# Design review: a minibinder against a NIPSNAP domain-containing protein

Target, a NIPSNAP domain-containing protein (possibly a single domain of it) from a Marinimicrobia bacterium: MRSIKRIGFIFLLFATYSQAQIMVVSQNKVVFHKMKEYHELMEKHWNPIFDKLVDEGKLDEVGTLSHAWGDEWNIAGYYKAKDLASFEKAWNEGYEKFAEKTPLNVRNKITSMIMEHKDSIYQLKHSHSRK

Starting binder, 69 residues: GDLVISLTAKRDEDGNYTFTIDPTPNPDLLAALDVLAMMVFKFFGDGFSEESKERLRDAYDAARAKILQ

The predicted pose of the binder on its target:
């Protein structure tokens, strides 16, 4: 009986490392009387692009927060992502589509409504959602 | 120990931007710092004066130096 030397393709399946999700929060001080227009422009030009990235599995979740009462940080958006690298790739893809589809004068109008902007990257430590 | 970093951009009365970056000491923050700088530059950068670009560079360099110590 001939022994056959087996040249195995060794697919080393390492134990998957559980990486904590990250949350990126973009907070804005939007000029108060322009909040409605800001939301309308973002709903038209920004949100559909990032919603599609979630539908494609490139981001885990996105959302928009607005308060009618409170401090000057009146509009926020958030992104949940598997890790920083996936967030960076997805956000770049989303922005490039936004820039391609949205005229410069509209993009400048959006940014002109923002008096102050803050981006924060958090490591998601705990979350619990209803199934 | 948490991976927490933020970048704030505030427009002053002359139309220039002032930047603050709030790192904690953590070598892993270099990639996060680069992501924050990219986001603000892409989203707002068409409105940056040369002075605003210099201010962003200075804030980035200071934050990077702090992370690497």
């Amino acid at each position: 009986m001939r022994s056959i030397k087996r040249i195995g393709f060794i697919f080393l399946l390492f134990a998957t490392y559980s990486q904590a999700q990250i949350m990126v929060v973009s907070q804005n001080k939007v000029v108060f009387h322009k909040m409605k227009e800001y939301h309308e422009l973002m709903e038209k030009h920004w949100n559909p692009i990032f919603d599609k990235l979630v539908d494609e599995g490139k981001l885990d979740e996105v959302g928009t927060l607005s308060h009618a009462w409170g401090d000057e940080w009146n509009i926020a958006g958030y992104y949940k992502a598997k890790d920083l690298a996936s967030f960076e790739k997805a956000w770049n893809e989303g922005y490039e589509k936004f820039a391609e589809k949205t005229p410069l004068n509209v993009r400048n109008k959006i940014t002109s409504m923002i008096m102050e902007h803050k981006d924060s990257i958090y490591q998601l430590k705990h979350s619990h959602s209803r199934k | 120990g948490d991976l927490v970093i933020s970048l704030t951009a505030k427009r002053d009365e002359d139309g220039n931007y002032t930047f603050t970056i709030d790192p904690t000491p953590n070598p892993d923050l270099l990639a996060a710092l680069d992501v924050l700088a990219m986001m603000v530059f892409k989203f707002f950068g068409d409105g940056f004066s040369e002075e605003s670009k210099e201010r962003l560079r200075d804030a980035y360099d200071a934050a990077r130096a702090k992370i690497l110590q």

The site combines an exposed strand edge with a neighbouring helical surface. The binder's first strand pairs with the target from Met115 to Gln123 through backbone hydrogen bonds. Its first helix lies against target residues including Phe87, Trp91, Tyr95 and Thr111. Salt bridges join binder Asp2 to target Lys125 and binder Asp46 to target Arg107.

All structures and binding effects here are computed estimates that await experimental confirmation. Each round mutates the best design so far, called the parent, and its mutations carry forward only where stated.

## The paired strand and the helix at positions 42 and 43

Round 1. Within the binder, p.Leu7Lys/p.Ala9Tyr greatly decreases predicted affinity for the target. Lys7 forms a salt bridge with target Asp119 but gives up the backbone bond to it, while Tyr9 adds packing against target His117. The pose shifts, and binder Leu3 and Arg11 lose hydrogen bonds at either end of the strand. The new contacts appear to be poor compensation for disturbed pairing.

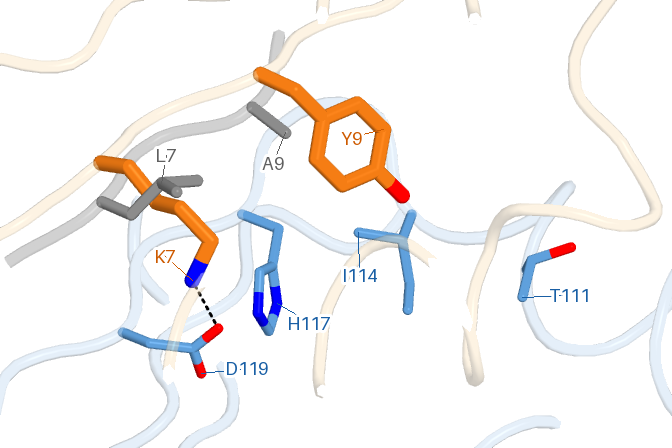
The p.Leu7Lys/p.Ala9Tyr mutations, with old side chains in gray, new ones in orange, and target Thr111, Ile114, His117 and Asp119 in blue. Throughout, dashed lines are the polar contacts of just the one model drawn; only those that persist from model to model count as bonds in the text.

Round 2. The call for p.Leu7Tyr/p.Lys10Arg is that predicted binding is sharply down. Tyr7 keeps the backbone bond to target Asp119, and Arg10 rests on target Glu116 as lysine does. Yet binder Leu3 and Arg11 lose the same hydrogen bonds as before, suggesting that changes along the strand can loosen its ends.

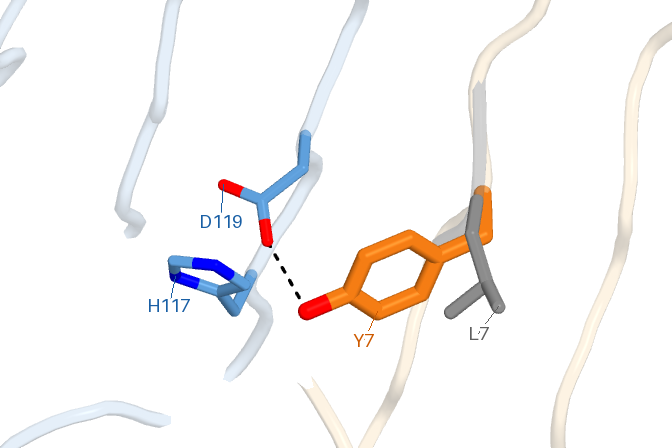
The p.Leu7Tyr mutation beside target His117 and Asp119.

Round 3. As a result of p.Ile5Asn/p.Phe43Thr, modelled affinity is lost. Asn5 preserves the backbone bond to target Ile121, although contacts rearrange at binder Leu3 and Val4. Phe43 lies against target Trp46, Tyr95 and Thr111, whereas the short threonine hardly reaches that surface. Lost packing is a plausible cause, though the asparagine may contribute.

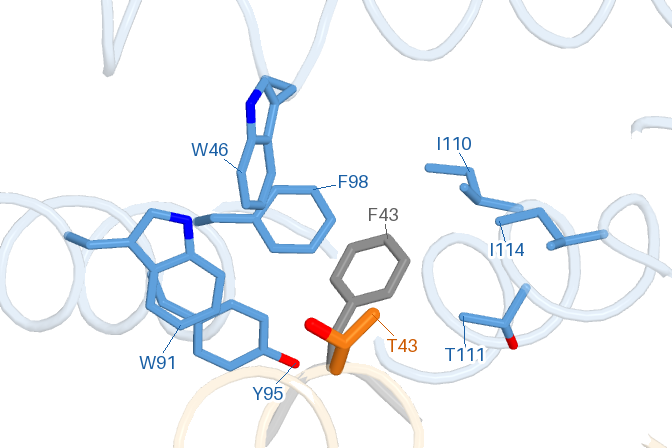
The p.Phe43Thr mutation among target Trp46, Trp91, Tyr95 and Thr111.

Round 4. Set against the parent, p.Ser6Asn/p.Phe43Tyr is predicted to bind better, and both mutations carry forward. Asn6 touches target Lys118 and Ser120 just as serine does. Tyr43 retains the ring's contacts with target Trp46, Tyr95 and Thr111 while adding a hydroxyl group. With the same partners on both sides of the change, the contacts do not explain the gain.

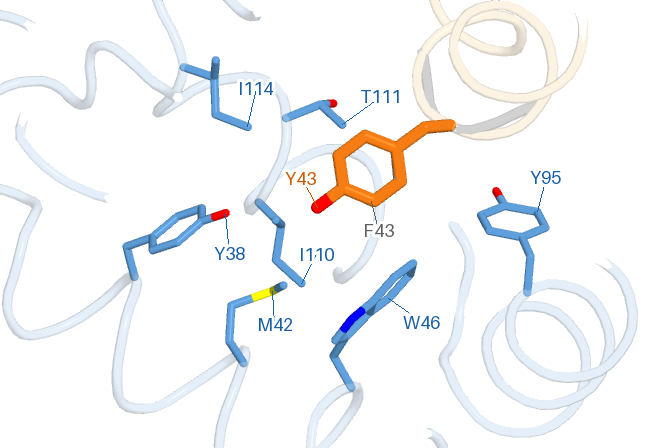
The p.Phe43Tyr mutation with target Tyr38, Trp46, Tyr95 and Thr111.

Round 5. The p.Lys42Arg/p.Tyr43Met change leaves the binder's predicted affinity about the same, so the parent stays. Like lysine, Arg42 lies along target Trp91 and Tyr95, hydrogen bonds to Asn92 and forms a salt bridge with Glu96. Met43 covers the same target residues as tyrosine, which suggests that an aromatic ring is not essential there.

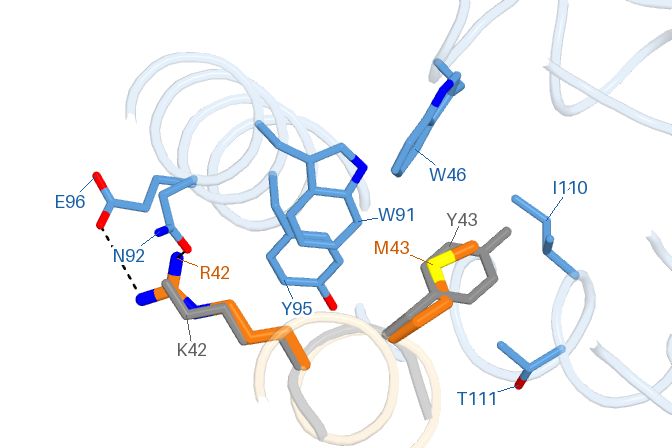
The p.Lys42Arg/p.Tyr43Met mutations near target Trp46, Trp91, Asn92, Tyr95 and Glu96.

Round 6. For p.Asn6Ser/p.Ala9Leu, computed binding is up, and this design becomes the parent. Position 6 returns to serine, still against target Lys118 and Ser120, leaving Leu9 and Tyr43 as the only differences from the start. Leu9 keeps the backbone bond to target His117, while binder Arg11 loses contact with target Ser112. Leucine may suit a strand better than alanine, but no new contact accounts for the result.

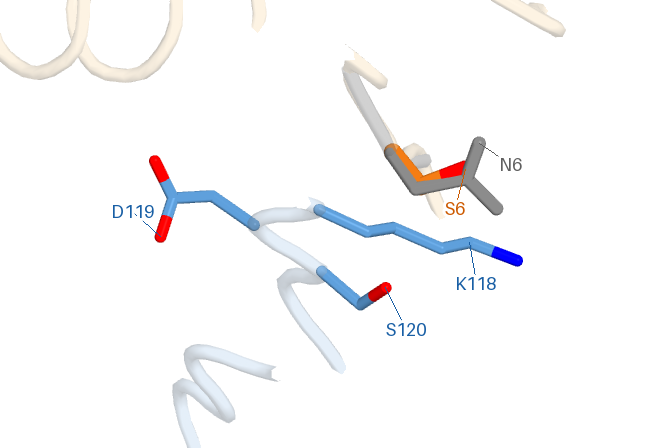
The p.Asn6Ser mutation opposite target Lys118, Asp119 and Ser120.

## The central strand and the helix face

Round 7. With p.Leu7Glu/p.Arg11Ile, much of the predicted affinity is lost. Glu7 maintains backbone pairing but brings a negative charge close to target Asp119. Ile11 has a backbone bond to target Met115, yet its side chain cannot replace arginine's hydrogen bonds to the backbone of Thr111 and Ile114. Both repulsion and the missing bonds could contribute.

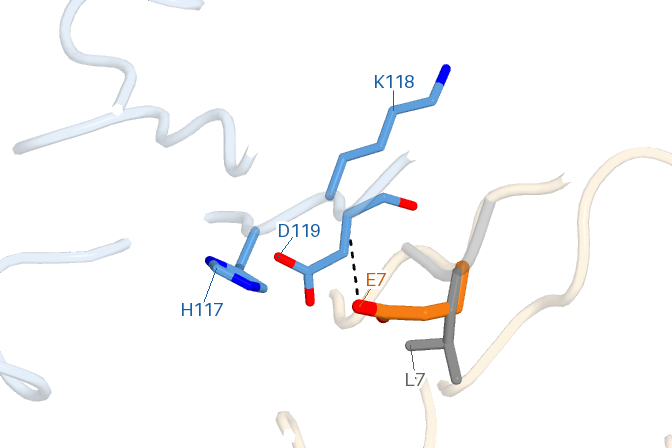
The p.Leu7Glu mutation next to target His117, Lys118 and Asp119.

Round 8. Compared with the parent, p.Leu9His/p.Val35His is predicted to bind far worse. Val35 nestles among target Leu84, Phe87, Glu88 and Ile121, but histidine loses the leucine and isoleucine contacts. A larger, polar ring probably fits this mostly hydrophobic patch poorly. His9 adds packing on target His117, while binder Arg11 loses its hydrogen bonds to the target backbone.

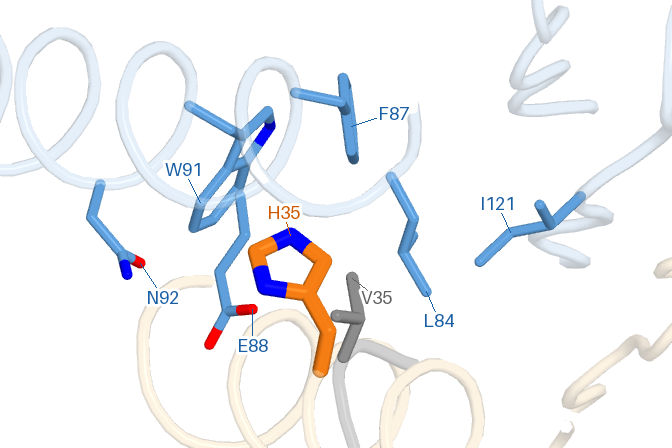
The p.Val35His mutation among target Leu84, Phe87, Glu88 and Ile121.

Round 9. In the binder, p.Ser6Arg/p.Lys42Glu strongly decreases computed affinity. Arg6 gains a hydrogen bond to target Ser120 but sits near the positive Lys118. Glu42 hydrogen bonds to target Trp91, giving up lysine's bond to Asn92 and its salt bridge with Glu96. Each mutation places a charge where the target already carries the same sign, a likely source of the penalty.

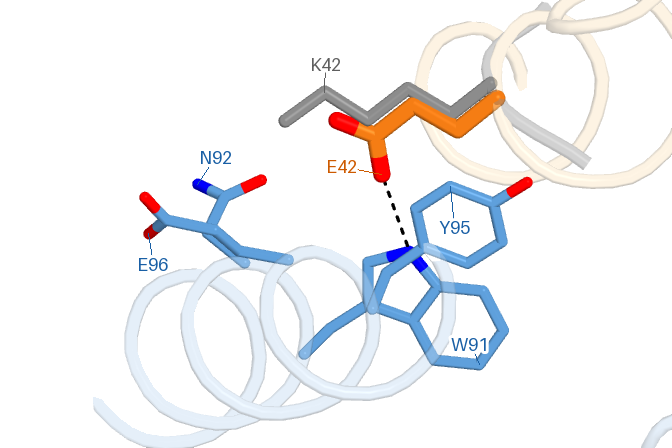
The p.Lys42Glu mutation facing target Trp91, Asn92, Tyr95 and Glu96.

Round 10. The call on p.Leu9Pro/p.Tyr43Arg is that modelled binding is steeply down. Proline has no amide hydrogen to donate, and the backbone bond from position 9 to target His117 disappears, along with binder Arg11's hydrogen bonds. Arg43 leans on target Trp91 and Tyr95, leaving Trp46 and Thr111. Broken strand pairing is a likely explanation, although this round cannot separate the two mutations.

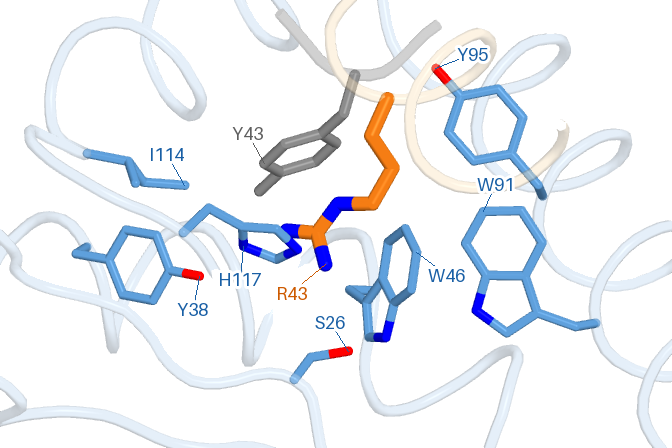
The p.Tyr43Arg mutation with target Tyr38, Trp46, Trp91 and Tyr95.

## The N-terminal loop, strand end and helix contacts

Round 11. As a result of p.Asp2Ile/p.Phe44Tyr, predicted affinity falls a long way. Ile2 still touches target Lys125 but cannot form aspartate's salt bridge, and binder Leu3 loses its backbone bond to target Gln123. Tyr44 keeps target Thr111 and His117 but loses Ile114, perhaps because accommodating the hydroxyl displaces the ring.

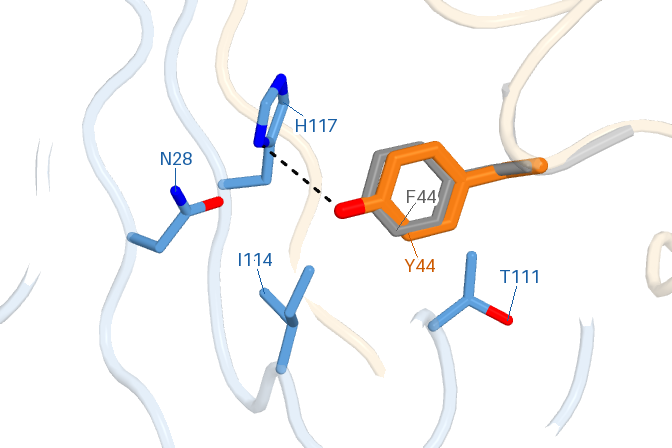
The p.Phe44Tyr mutation beside target Asn28, Thr111, Ile114 and His117.

Round 12. Relative to the parent, p.Leu3Met/p.Arg11Glu is expected to bind worse. Met3 only grazes the target, without leucine's backbone bond to Gln123, and binder Asp2 loses its salt bridge. Glu11 cannot donate arginine's hydrogen bonds and merely brushes target Met115. Both ends of the paired segment appear less firmly held.

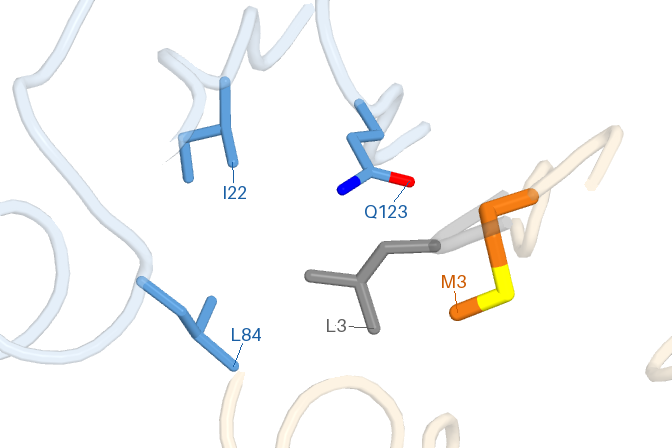
The p.Leu3Met mutation near target Ile22, Leu84 and Gln123.

Round 13. Introducing p.Asp2Tyr/p.Val35Met greatly lowers the binder's predicted affinity. Tyr2 forfeits the salt bridge with target Lys125 and takes over the backbone bond to Gln123 from binder Leu3. Met35 touches the same residues as valine, but binder Met39 loses contact with target Asp119. The longer side chain may crowd the helix, though the loop change could matter as much.

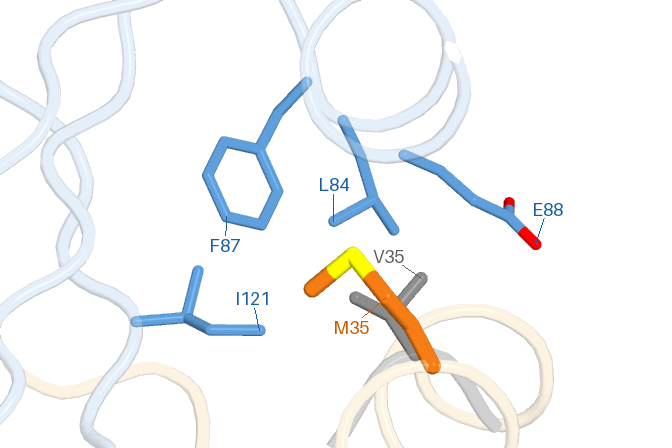
The p.Val35Met mutation against target Leu84, Phe87, Glu88 and Ile121.

## Around target His117, Asp119 and Tyr95

Round 14. For p.Leu7Gln/p.Lys42Leu, predicted binding is down. Gln7 keeps the backbone pairing and adds a hydrogen bond and packing with target Asp119. Leu42 preserves contact with target Trp91 and Tyr95 but has no amino group for Asn92 or Glu96. This suggests that lysine's charged tip matters alongside its hydrocarbon stem, though glutamine may carry its own cost.

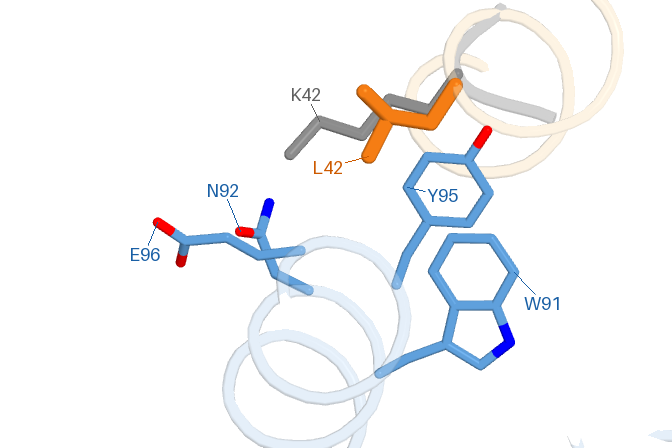
The p.Lys42Leu mutation alongside target Trp91, Asn92, Tyr95 and Glu96.

Round 15. Following p.Leu7Glu/p.Leu9His, a large loss of affinity is predicted. Both backbone bonds survive, and His9 adds contact with target His117. However, Glu7 again puts like charges together at target Asp119, binder Met39 loses its contact there, and binder Arg11 loses its bond to target Thr111. Intact pairing at these positions seems insufficient when the side chains are unsuitable.

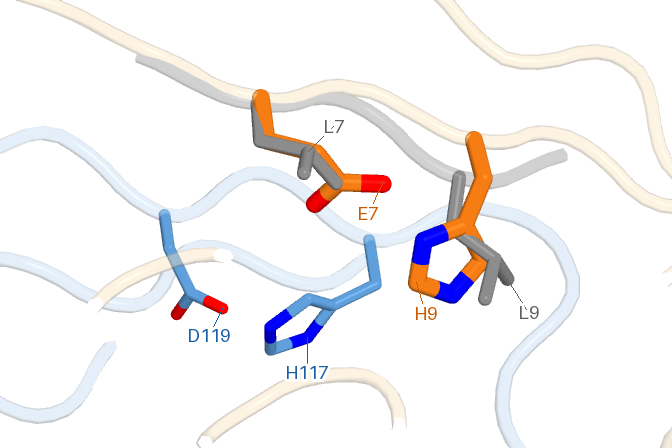
The p.Leu7Glu/p.Leu9His mutations opposite target His117 and Asp119.

Round 16. Against the parent, p.Asp2Thr/p.Leu9Arg is computed to bind far worse. Thr2 trades the salt bridge with target Lys125 for simple packing and a backbone bond to Gln123. Arg9 stays paired with target His117 and reaches the backbone of Ile114, while binder Arg11 loses its bond to target Thr111. The adjacent arginines may compete for the same region.

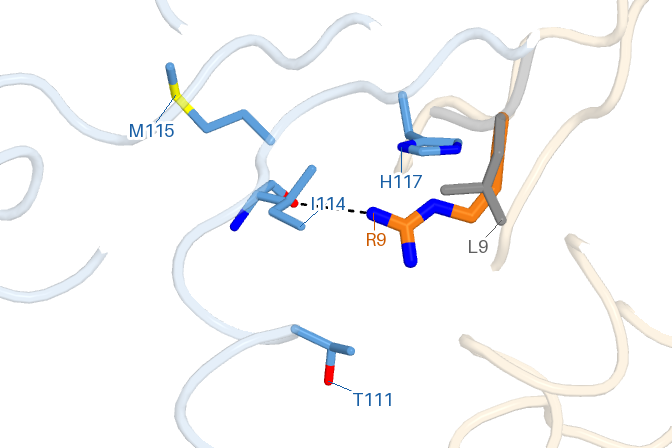
The p.Leu9Arg mutation near target Thr111, Ile114, Met115 and His117.

Round 17. Within the binder, p.Arg11Pro/p.Lys42Met decreases modelled affinity. Pro11 drops the hydrogen bonds to target Thr111 and Ile114 and makes only glancing contact with Met115. Like leucine before it, binder Met42 keeps the aromatic contacts but loses target Asn92 and Glu96. Missing polar interactions at either position could explain the decline.

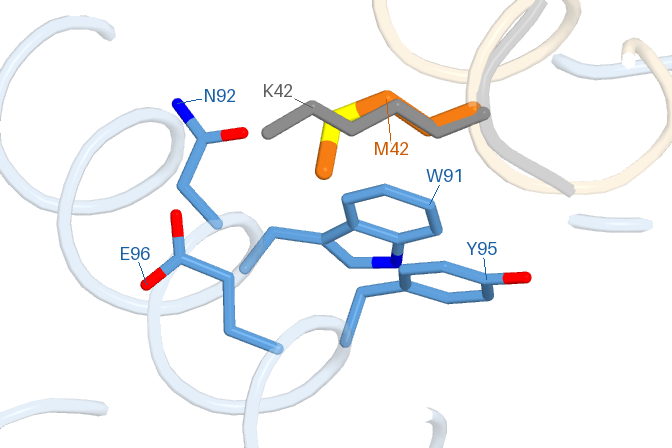
The p.Lys42Met mutation beside target Trp91, Asn92, Tyr95 and Glu96.

Round 18. The call for p.Ala31Pro/p.Tyr43Arg is that predicted binding is up, and both mutations are kept. Pro31, like alanine, only skims target Leu84. Arg43 exchanges tyrosine's packing for a hydrogen bond to target Tyr38, a bond it does not make alongside Pro9 in round 10. That bond may help, or proline may stiffen the early part of the helix, but neither effect is isolated.

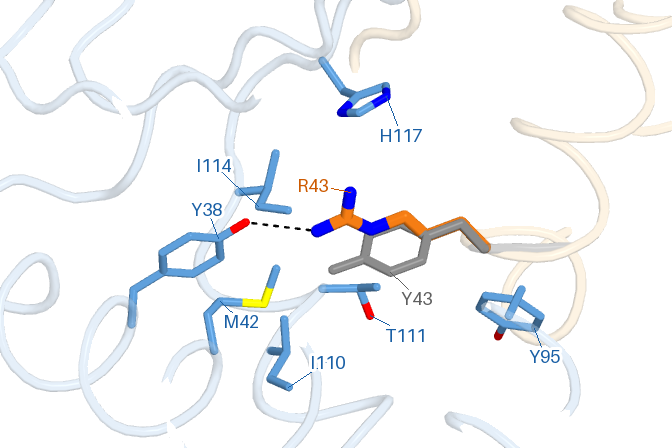
The p.Tyr43Arg mutation among target Tyr38, Met42, Tyr95 and Thr111.

## The whole interface

The round 18 design is the best overall. It carries p.Ala9Leu/p.Ala31Pro/p.Phe43Arg relative to the start, is predicted to bind far better, and has a confidently modelled interface.

Final binder: GDLVISLTLKRDEDGNYTFTIDPTPNPDLLPALDVLAMMVFKRFGDGFSEESKERLRDAYDAARAKILQ

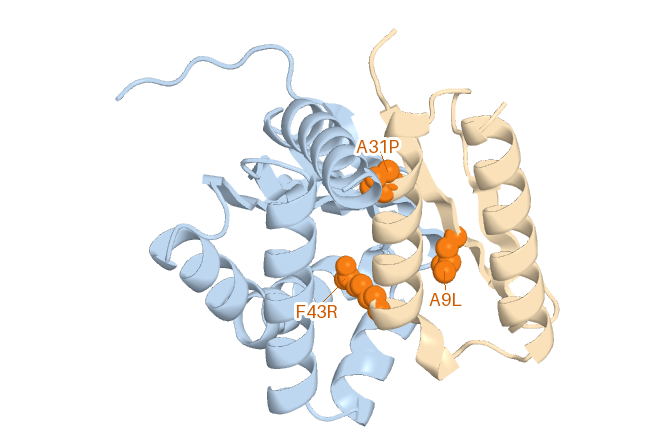
The final complex, with the target in pale blue, the binder in pale orange, and side chains that differ from the start as orange spheres.

The predictions favor unbroken backbone pairing from binder positions 5, 7 and 9 to target Ile121, Asp119 and His117, with leucine at 7 and 9. Every round that puts a polar, charged or aromatic residue at either of those two positions fares worse, as does the one with Pro9. Because all mutations come in pairs, these single-position preferences remain inferences.

On the binder helix, the predictions favor compact, hydrophobic Val35, phenylalanine at 44, and a long, positive side chain at 42 that crosses target Trp91 and Tyr95 to reach Asn92 and Glu96. Position 43 appears to need reach more than one chemistry, accepting tyrosine, methionine or, alongside Pro31, arginine. Binder Asp2 and Arg11 are worth keeping because every round replacing them loses predicted affinity, although neither is among the final design's main contacts.

The modelled designs do best when they avoid a short side chain at 43, extra bulk at 35 and like charges across the interface, particularly an acid near target Asp119 or Glu96 and a base beside target Lys118.